# Shaping a nanobody to a surface of loops

A site built mostly from loops poses a mixed chemical problem. Aromatic rings and prolines offer nonpolar surface to bury, but they lie among charged side chains and exposed backbone groups that give up water at a cost. The target here, a pyrroline-5-carboxylate reductase catalytic N-terminal domain-containing protein from Hyphomicrobiales, presented such a site to a 119-residue nanobody. Every structure and outcome below reflects a computed view of the interface, not a laboratory measurement.

Target sequence: MNYAIIGFGAIGQALARAFARNNIQVSVAARRPLEAIAPLAKAIGPTVTASSPQDALKAQTVILAIPFSEIAGLASTTNWNRKTVIDATNAIDFPDFTPSDLGGKFSSSIVQETLSGAQVVKAFNTIPAAILAQSPEEDGGRRVAFLSGDNPDARKDVSALIDDLGFAPMDLGSLQDGAPQQCFHPLWAKNLILKG

Starting binder: DVQLVESGGGLVQAGGSLRLSCAASGFTFDDYVMYWGRQAPGKGREWVSGIASSGKVKAYAKSVKGRFTISRDNAKNTLYLQMNNLKPEDTALYYCARRKDYDSRKFYWGQGTQVTVSS

Predicted complex (target, then binder):
């Protein structure tokens, strides 16, 4: 099992559709029971398999598509050491549409501290779920998906996945260099198309 | 200098509609999340709506959801609030706002435009 998505709300389902569209196997898990999510996974496509959280977390690459506030609850659920973790979350407080108070830290830095040993790459957080669910081909080009992370090998692996899902990967470097990718920052919610 | 100038307020009957505008200057408008707030007489300022820089993600206070629509035209550096089915409780001075930094909890506010809804 190479890929798993944790969380099966709007973003999780959008990502699962991207995997299905490209015939790439992915496990999906959520707090809801397996029986509740299995029909949704089946409706998306044959490469999308609902599983328990325990089984999904055996994947080498885990995509976090849950609310940012729930990530702390994952800390003790598996051994995160050397696992690639894609942080697709945004630290946004609702209903006020307000960035969360992180004491000056980047949200993915907190994810990295919380999931000790994980190789965190921030990706997919800048694209709204409805757009993410669609083919990234537009106007003769491919929609850009930004990525940033402190481990170069993890960035290389996530860049390859972004490319396999049909997006144009744009590696911003470290989590610090990726500051424009953070929620409410200039690249967040931008729709850029790479042509040629 | 960040400048936010609201317009389009006025007196309207209950059930009526108004469209507010906010002209923005002094910054790269399409890099910022934008907001509308309002302040009723004798009350504190309350949040009404917010919109992401691209215009694709929107949020509304419970009291206005379904009646108000936030939008933006990034080519014209302008933020809008379409207000339908107005109620006397919507009477307030309406402000547009930008965060002082991208994720700051402090805001630049405009001077506001008055909306008065009569029974």
């Amino acid at each position: 099992m190479n890929y798993a998505i944790i969380g099966f709300g709007a973003i999780g389902q959008a990502l699962a559709r991207a995997f299905a569209r490209n015939n790439i196997q992915v496990s999906v898990a959520a707090r809801r029971p397996l029986e509740a999510i299995a029909p949704l996974a089946k409706a998306i496509g044959p490469t999308v398999t609902a599983s328990s959280p325990q089984d999904a977390l055996k994947a080498q690459t885990v995509i976090l598509a849950i609310p940012f506030s729930e990530i702390a609850g994952l800390a003790s659920t598996t051994n995160w050491n050397r696992k690639t973790v894609i942080d697709a979350t945004n630290a946004i407080d609702f209903p006020d549409f307000t960035p969360s108070d992180l004491g000056g830290k980047f949200s993915s830095s907190i994810v990295q501290e919380t999931l000790s040993g994980a190789q965190v790459v921030k990706a997919f957080n800048t694209i709204p779920a409805a757009i993410l669910a669609q083919s990234p081909e537009e106007d003769g080009g491919r929609r850009v998906a930004f990525l940033s992370g402190d481990n170069p090998d993890a960035r290389k692996d996530v860049s390859a996945l972004i490319d396999d899902l049909g997006f144009a990967p744009m590696d911003l470097g470290s989590l610090q260099d990726g500051a424009p990718q953070q929620c409410f920052h200039p690249l967040w919610a931008k729709n850029l198309i790479l042509k040629g | 200098d960040v400048q936010l100038v609201e317009s389009g307020g006025g007196l309207v009957q209950a059930g009526g509609s108004l469209r507010l505008s906010c002209a923005a200057s002094g910054f790269t408008f399409d890099d910022y999340v934008m907001y509308w707030g309002r302040q009723a007489p004798g009350k504190g300022r309350e949040w009404v709506s917010g919109i992401a820089s691209s215009g694709k993600v929107k949020a509304y206070a419970k009291s206005v959801k379904g009646r108000f629509t936030i939008s933006r035209d990034n080519a014209k550096n302008t933020l809008y609030l379409q207000m339908n089915n107005l109620k006397p409780e919507d009477t307030a001075l309406y402000y547009c706002a930008r965060r002082k930094d991208y994720d700051s909890r402090k805001f630049y506010w405009g001077q506001g435009t008055q909306v008065t809804v009569s029974s």

Numbering is sequential along each chain, with no antibody scheme applied. Each mutant was made from, and compared with, the best design so far, called the parent.

## p.Asp31Thr + p.Val57Ile

The predicted verdict on this mutant was a roughly equivalent binder. In CDR1, the first binding loop, Thr31 stayed against target Pro186 but lost aspartate's salt bridge to target Lys190. In CDR2, the longer Ile57 reached target Trp188, while binder Ala52 lost contact with that ring. Gains and losses may have cancelled, and the parent was kept.

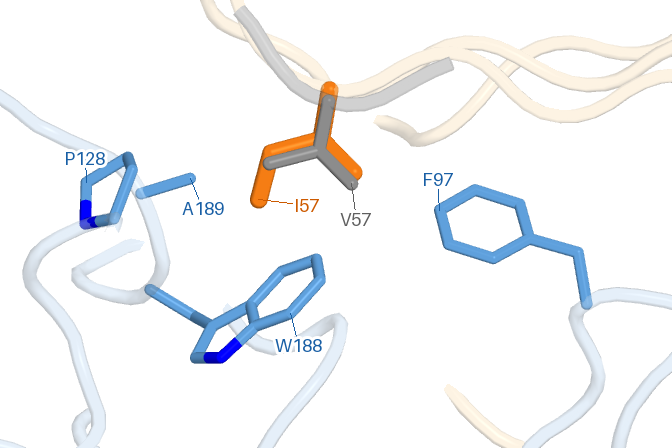
The p.Val57Ile edit, old side chain gray and new orange, with target Phe97, Pro128, Trp188 and Ala189 in blue. These views use one predicted model apiece and draw its polar contacts as dashes; the text follows the consensus of the predictions, so the two can differ.

## p.Ala52Tyr + p.Ser54Phe + p.Val57Trp

Introducing these CDR2 edits sharply lowered predicted affinity. In the parent, Ala52 met target Trp188, Ser54 hydrogen-bonded to the backbone of target Ala189, and Val57 lay against target Phe97 and Pro128. The mutant could not be placed reliably, so crowding by the three rings is only an inference.

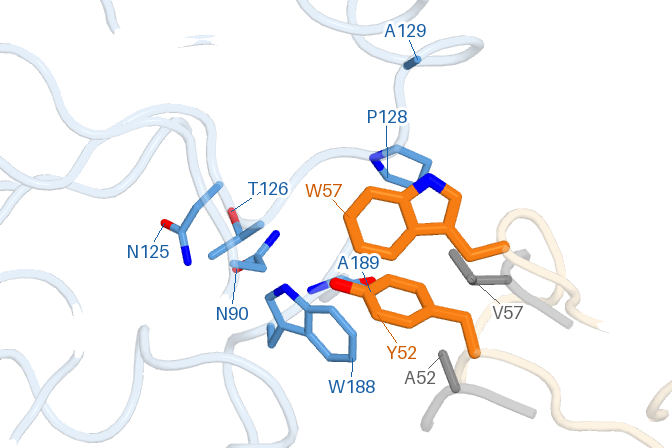
The p.Val57Trp and p.Ala52Tyr edits with target Pro128, Trp188 and Ala189.

## p.Val57Ile + p.Arg105Lys

This pair seemed to help modelled binding. Binder Ile57 kept valine's contacts and added target Trp188 and Ala189. In CDR3, Lys105 preserved arginine's hydrogen bond to the backbone of target Pro99, adding a salt bridge to target Asp93 and a hydrogen bond to target Thr98. Binder Arg99 lost its own bond to that threonine, and binder Asp31 its salt bridge. Fuller packing, a better-placed charge or both could explain the gain. This mutant became the parent.

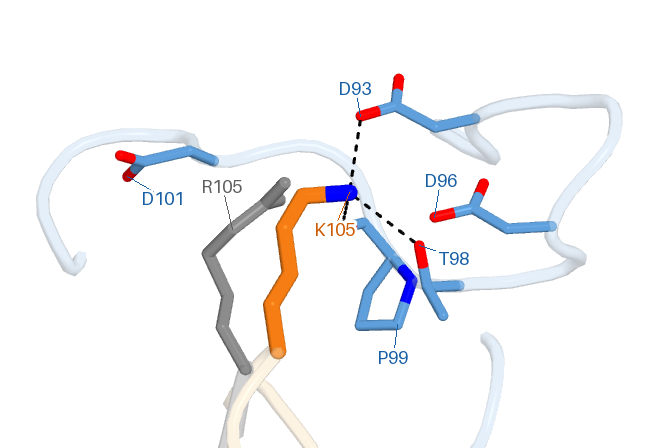
The p.Arg105Lys edit with target Asp93, Thr98 and Pro99.

## p.Ser53Trp + p.Tyr102Asn + p.Lys105Tyr

The computed verdict was a severely impaired binder. The parent's Ser53 had only skirted the target, but its Tyr102 had covered target His185 and Pro186, and its Lys105 had paired with target Asp93. Losing that ring and charge may have mattered, although no dependable complex emerged to show it.

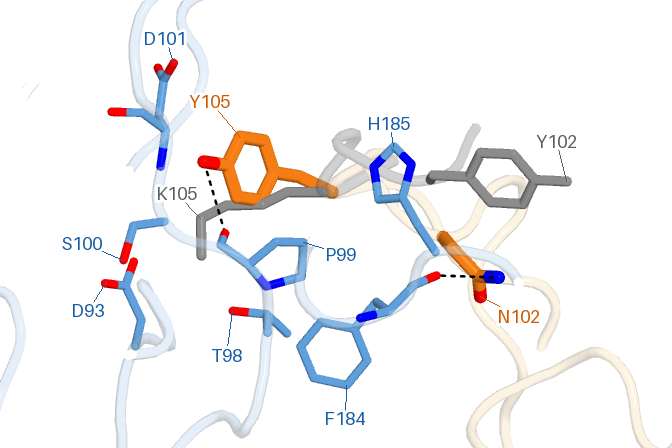
The p.Lys105Tyr and p.Tyr102Asn edits with target Asp93, Thr98, Pro99 and His185.

## p.Ile57Tyr

Introducing tyrosine here lowered predicted affinity. Binder Tyr57 still met target Phe97 and Pro128 but gave up isoleucine's contacts with target Trp188 and Ala189. A branched aliphatic side chain apparently fitted this nonpolar patch better than a long, flat ring.

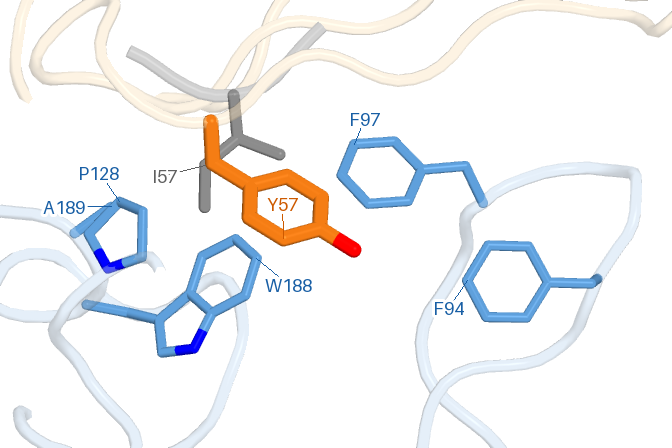
The p.Ile57Tyr edit with target Phe97, Pro128, Trp188 and Ala189.

## p.Tyr35Trp + p.Ile51Asn

These edits seemed to hurt modelled binding. In CDR1, Trp35 retained tyrosine's hydrogen bond to the backbone of target Phe97 but traded contact with target Thr98 for Phe184. Binder Lys105 also lost its salt bridge. CDR2 position 51 hardly met the target either way, so any harm from asparagine may have arisen within the nanobody's fold.

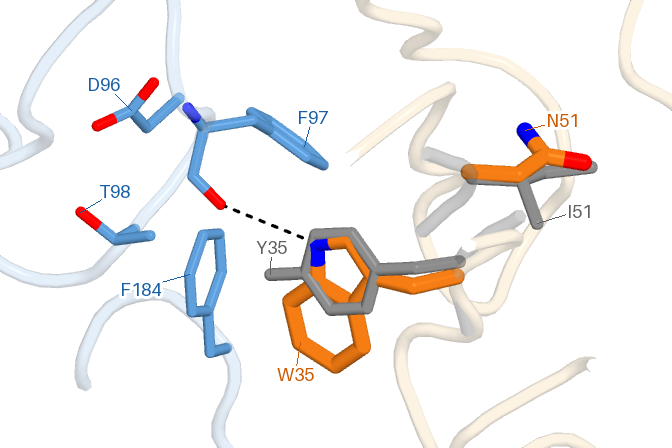
The p.Tyr35Trp and p.Ile51Asn edits with target Phe97, Thr98 and Phe184.

## p.Ser54Thr + p.Ser104Gly + p.Lys105Pro

The prediction for this mutant was a greatly impaired binder. Binder Thr54 kept serine's hydrogen bond and added contact with target Ala189 and Lys190. In CDR3, however, neither Gly104 nor Pro105 engaged the target consistently. Ser104 had been peripheral, so the loss of lysine's polar links to target Asp93, Thr98 and Pro99 is a likelier cause, perhaps with a change in loop shape.

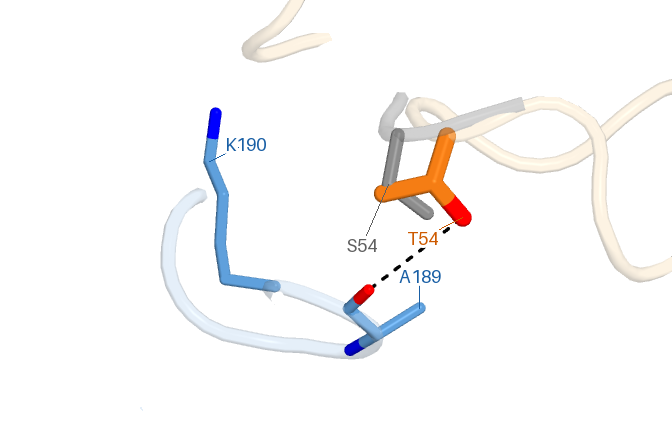
The p.Ser54Thr edit with target Ala189 and Lys190.

## p.Asp31Phe + p.Ser53Glu

Introducing this pair reduced expected affinity. Binder Phe31 rested on target Pro186 as aspartate had, while binder Glu53 reached target Trp188, which serine had only brushed. Binder Asp30 gained a salt bridge to target Lys190. These contacts did not explain the decline.

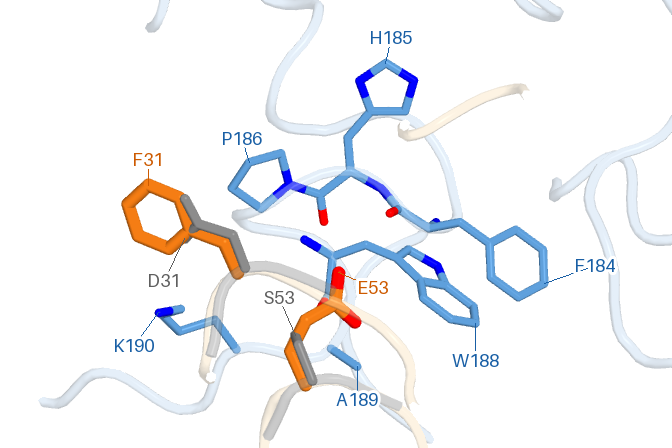
The p.Ser53Glu and p.Asp31Phe edits with target Pro186, Trp188 and Lys190.

## p.Ser54Ala + p.Ser104Leu + p.Phe107Gly

This combination seemed to hurt modelled binding badly, leaving no trustworthy arrangement of the chains. Binder Ala54 lacked the hydroxyl with which serine could bond to target Ala189. Binder Ser104 and Phe107 had only grazed target Pro99 and Thr98, respectively, but might have supported the shape of CDR3.

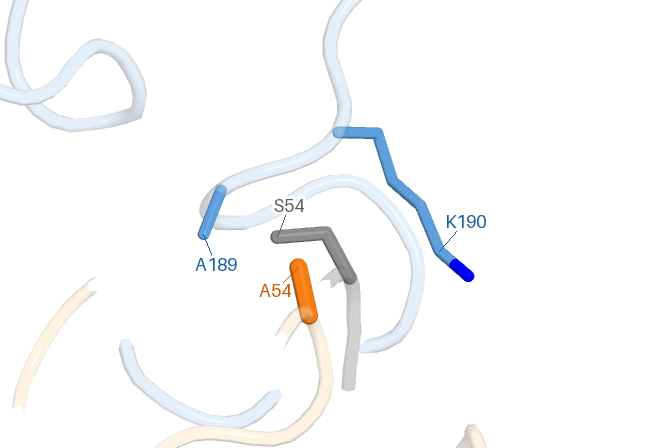
The p.Ser54Ala edit with target Ala189 and Lys190.

## p.Tyr102Gln

The predicted verdict on this single CDR3 edit was a much weaker binder. Tyrosine had spanned target His185 and Pro186, whereas glutamine reached only the histidine. An aromatic face pairs well with histidine and proline rings, and a flexible amide probably could not replace it.

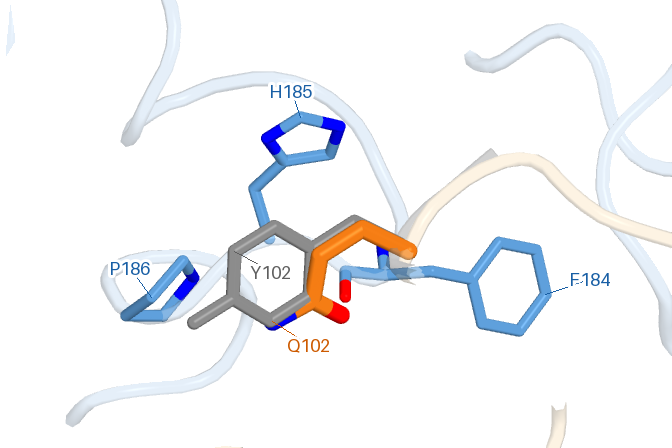
The p.Tyr102Gln edit with target Phe184, His185 and Pro186.

## p.Tyr35Pro + p.Asp103Glu + p.Ser104Gln

Introducing these edits greatly lowered predicted affinity, and the binding geometry became uncertain. In the parent, Tyr35 had hydrogen-bonded to target Phe97 and Asp103 to target His185, with Ser104 at the margin. Proline cannot supply tyrosine's bond and may have distorted its strand, but its effect was not isolated.

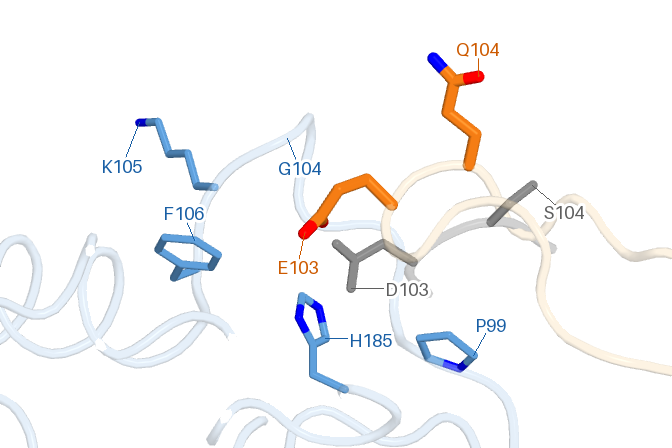
The p.Asp103Glu and p.Ser104Gln edits with target Pro99, Phe106 and His185.

## p.Tyr102Leu

Leucine here seemed to hurt modelled binding severely. Like tyrosine, binder Leu102 touched target His185 and Pro186, so the contacts alone did not explain the result. Taken with the glutamine mutant, it suggested that tyrosine's flat ring or hydroxyl offered something beyond nonpolar bulk.

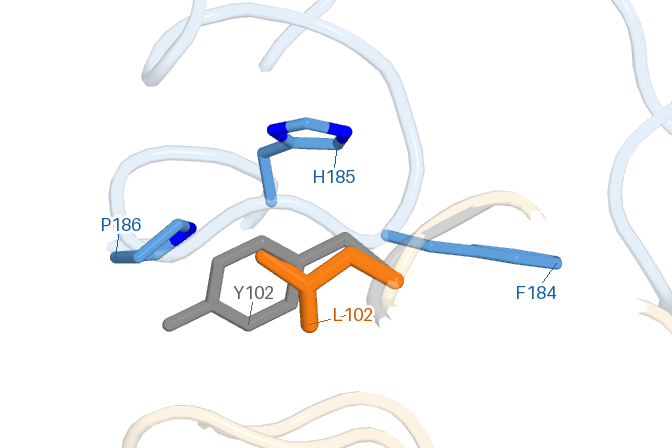
The p.Tyr102Leu edit with target Phe184, His185 and Pro186.

## p.Asp30Glu + p.Val33Trp + p.Gly50Trp

The computed verdict was a far poorer binder, with no reliable placement on the target. Binder Asp30 had bonded to target Lys190 through its backbone, which glutamate could also do. Binder Val33 had nestled against target Phe97 and Phe184, with binder Gly50 near the former, so two tryptophans plausibly overfilled this space.

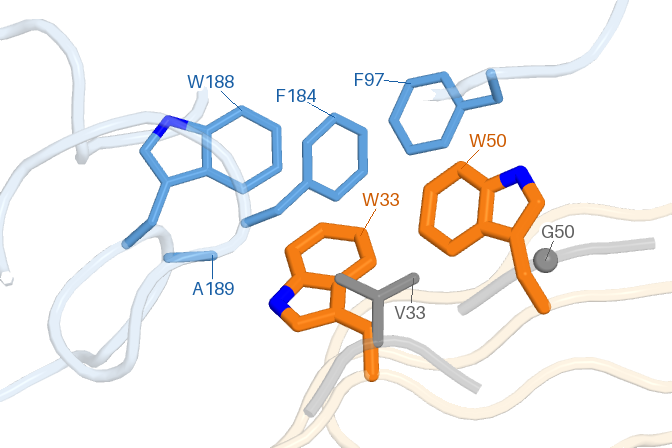
The p.Val33Trp and p.Gly50Trp edits with target Phe97, Phe184 and Trp188.

## p.Lys56Met

Introducing methionine into CDR2 raised predicted affinity. Binder Lys56 had made only glancing contact with target Pro128 and Ala189, whereas Met56 settled against both and against target Asn191. An uncharged, flexible chain can probably lie on this surface without the cost of dehydrating an ammonium group. This mutant became the parent.

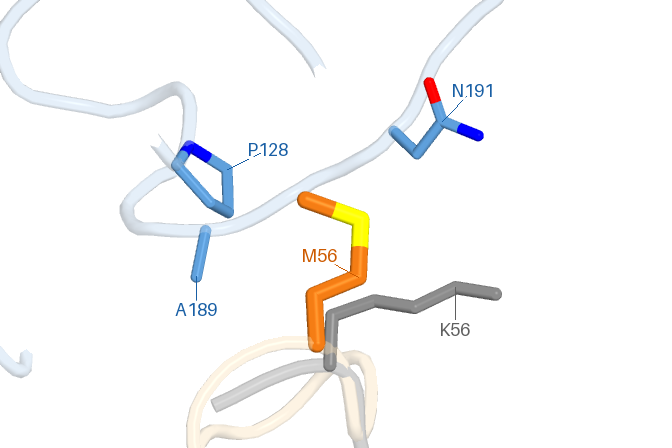
The p.Lys56Met edit with target Pro128, Ala189 and Asn191.

## p.Arg99Leu + p.Asp103Ser + p.Phe107Met

These CDR3 edits seemed to help modelled binding. Binder Leu99 kept arginine's contacts with target Pro99 and Phe184, perhaps suiting those nonpolar rings better because it carried no charge. Binder Ser103 gave up aspartate's hydrogen bond to target His185, and binder Met107, like phenylalanine, scarcely reached target Thr98. Binder Tyr102 gained contact with target Phe184. No edit could be credited alone, and all three passed into the new parent.

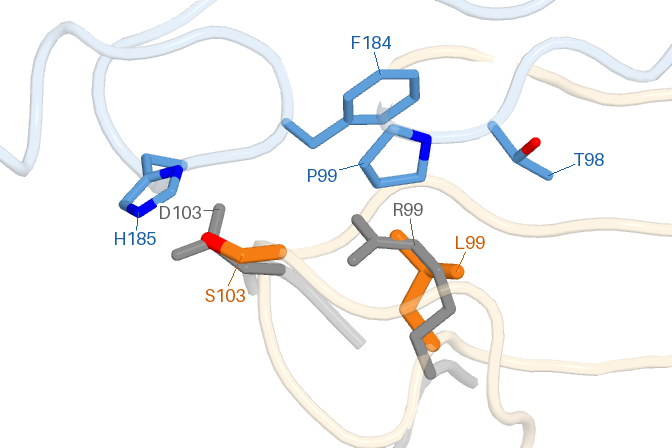
The p.Arg99Leu and p.Asp103Ser edits with target Pro99, Phe184 and His185.

## p.Asp30Gly + p.Val33Ile

The prediction for this CDR1 mutant was a strongly impaired binder. Binder Gly30 preserved the backbone hydrogen bond to target Lys190. Binder Ile33 kept valine's contacts with target Phe184 and Trp188 but lost target Phe97. The extra carbon may have spoiled a close fit, although glycine could also have loosened the loop.

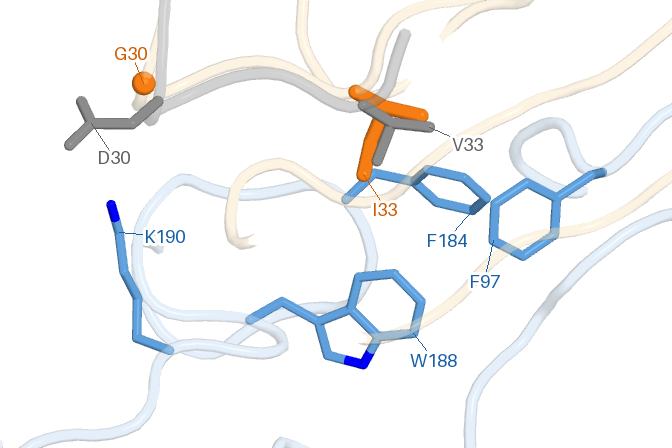
The p.Val33Ile and p.Asp30Gly edits with target Phe97, Phe184, Trp188 and Lys190.

## p.Tyr35Ile

Introducing isoleucine here sharply reduced predicted affinity. Binder Tyr35 had lain against target Phe97 and Thr98 and hydrogen-bonded to the former's backbone. Ile35 made only faint contact. Being shorter and without a hydroxyl, it apparently could fill neither role.

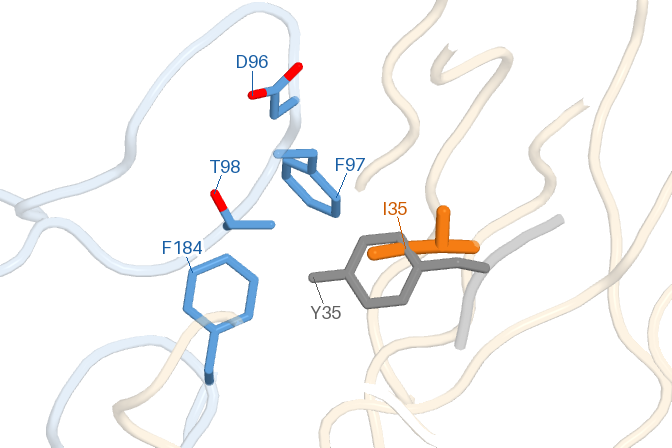
The p.Tyr35Ile edit with target Asp96, Phe97 and Thr98.

## p.Met56Phe + p.Ile57Val + p.Ser103Asp

This set seemed to hurt modelled binding. Binder Phe56 lost methionine's contact with target Ala189, and the shorter binder Val57 no longer reached target Trp188. Binder Asp103 restored the hydrogen bond to target His185, which apparently did not make up for the sparser CDR2 packing. The parent was kept.

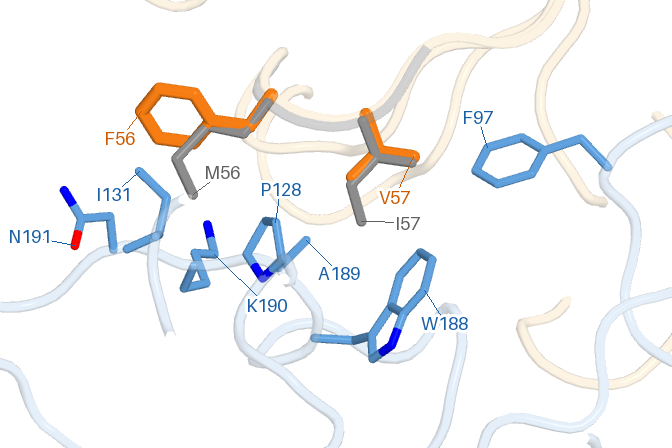
The p.Met56Phe and p.Ile57Val edits with target Pro128, Trp188, Ala189 and Asn191.

## The final design and the target's preferences

The best design carried p.Lys56Met + p.Val57Ile + p.Arg99Leu + p.Asp103Ser + p.Arg105Lys + p.Phe107Met. It was predicted to be far better than the starting binder, and its interface was modelled with confidence.

Final binder: DVQLVESGGGLVQAGGSLRLSCAASGFTFDDYVMYWGRQAPGKGREWVSGIASSGMIKAYAKSVKGRFTISRDNAKNTLYLQMNNLKPEDTALYYCARLKDYSSKKMYWGQGTQVTVSS

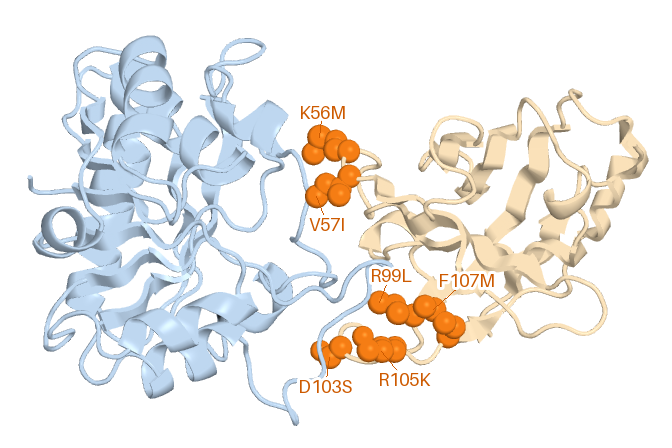
The final complex, with the target pale blue, the binder pale orange and side chains that differ from the start as orange spheres.

The predictions favor tyrosine at binder positions 35 and 102. The first covers target Phe97 and Thr98 while bonding to the backbone, and the second lies across target Phe184, His185 and Pro186. Every single replacement tried at either position was very costly. In CDR2, they favor methionine at 56 and isoleucine at 57, nonpolar chains that follow the surface around target Pro128, Trp188 and Ala189.

With less certainty, because the edits came in groups, they favor a compact valine at binder position 33, a small hydrogen-bonding residue at 54, leucine at 99, and lysine at 105 facing target Asp93. Binder Trp47 and Ala59 also line the interface but were never varied.

The predictions argue against bulky rings at binder positions 33, 50, 52 to 54 and 57, and against proline at 35 or 105, although only tyrosine at 57 was tested alone. Overall, they favor closely fitted nonpolar side chains, supported by hydrogen bonds to the target's exposed loop backbone.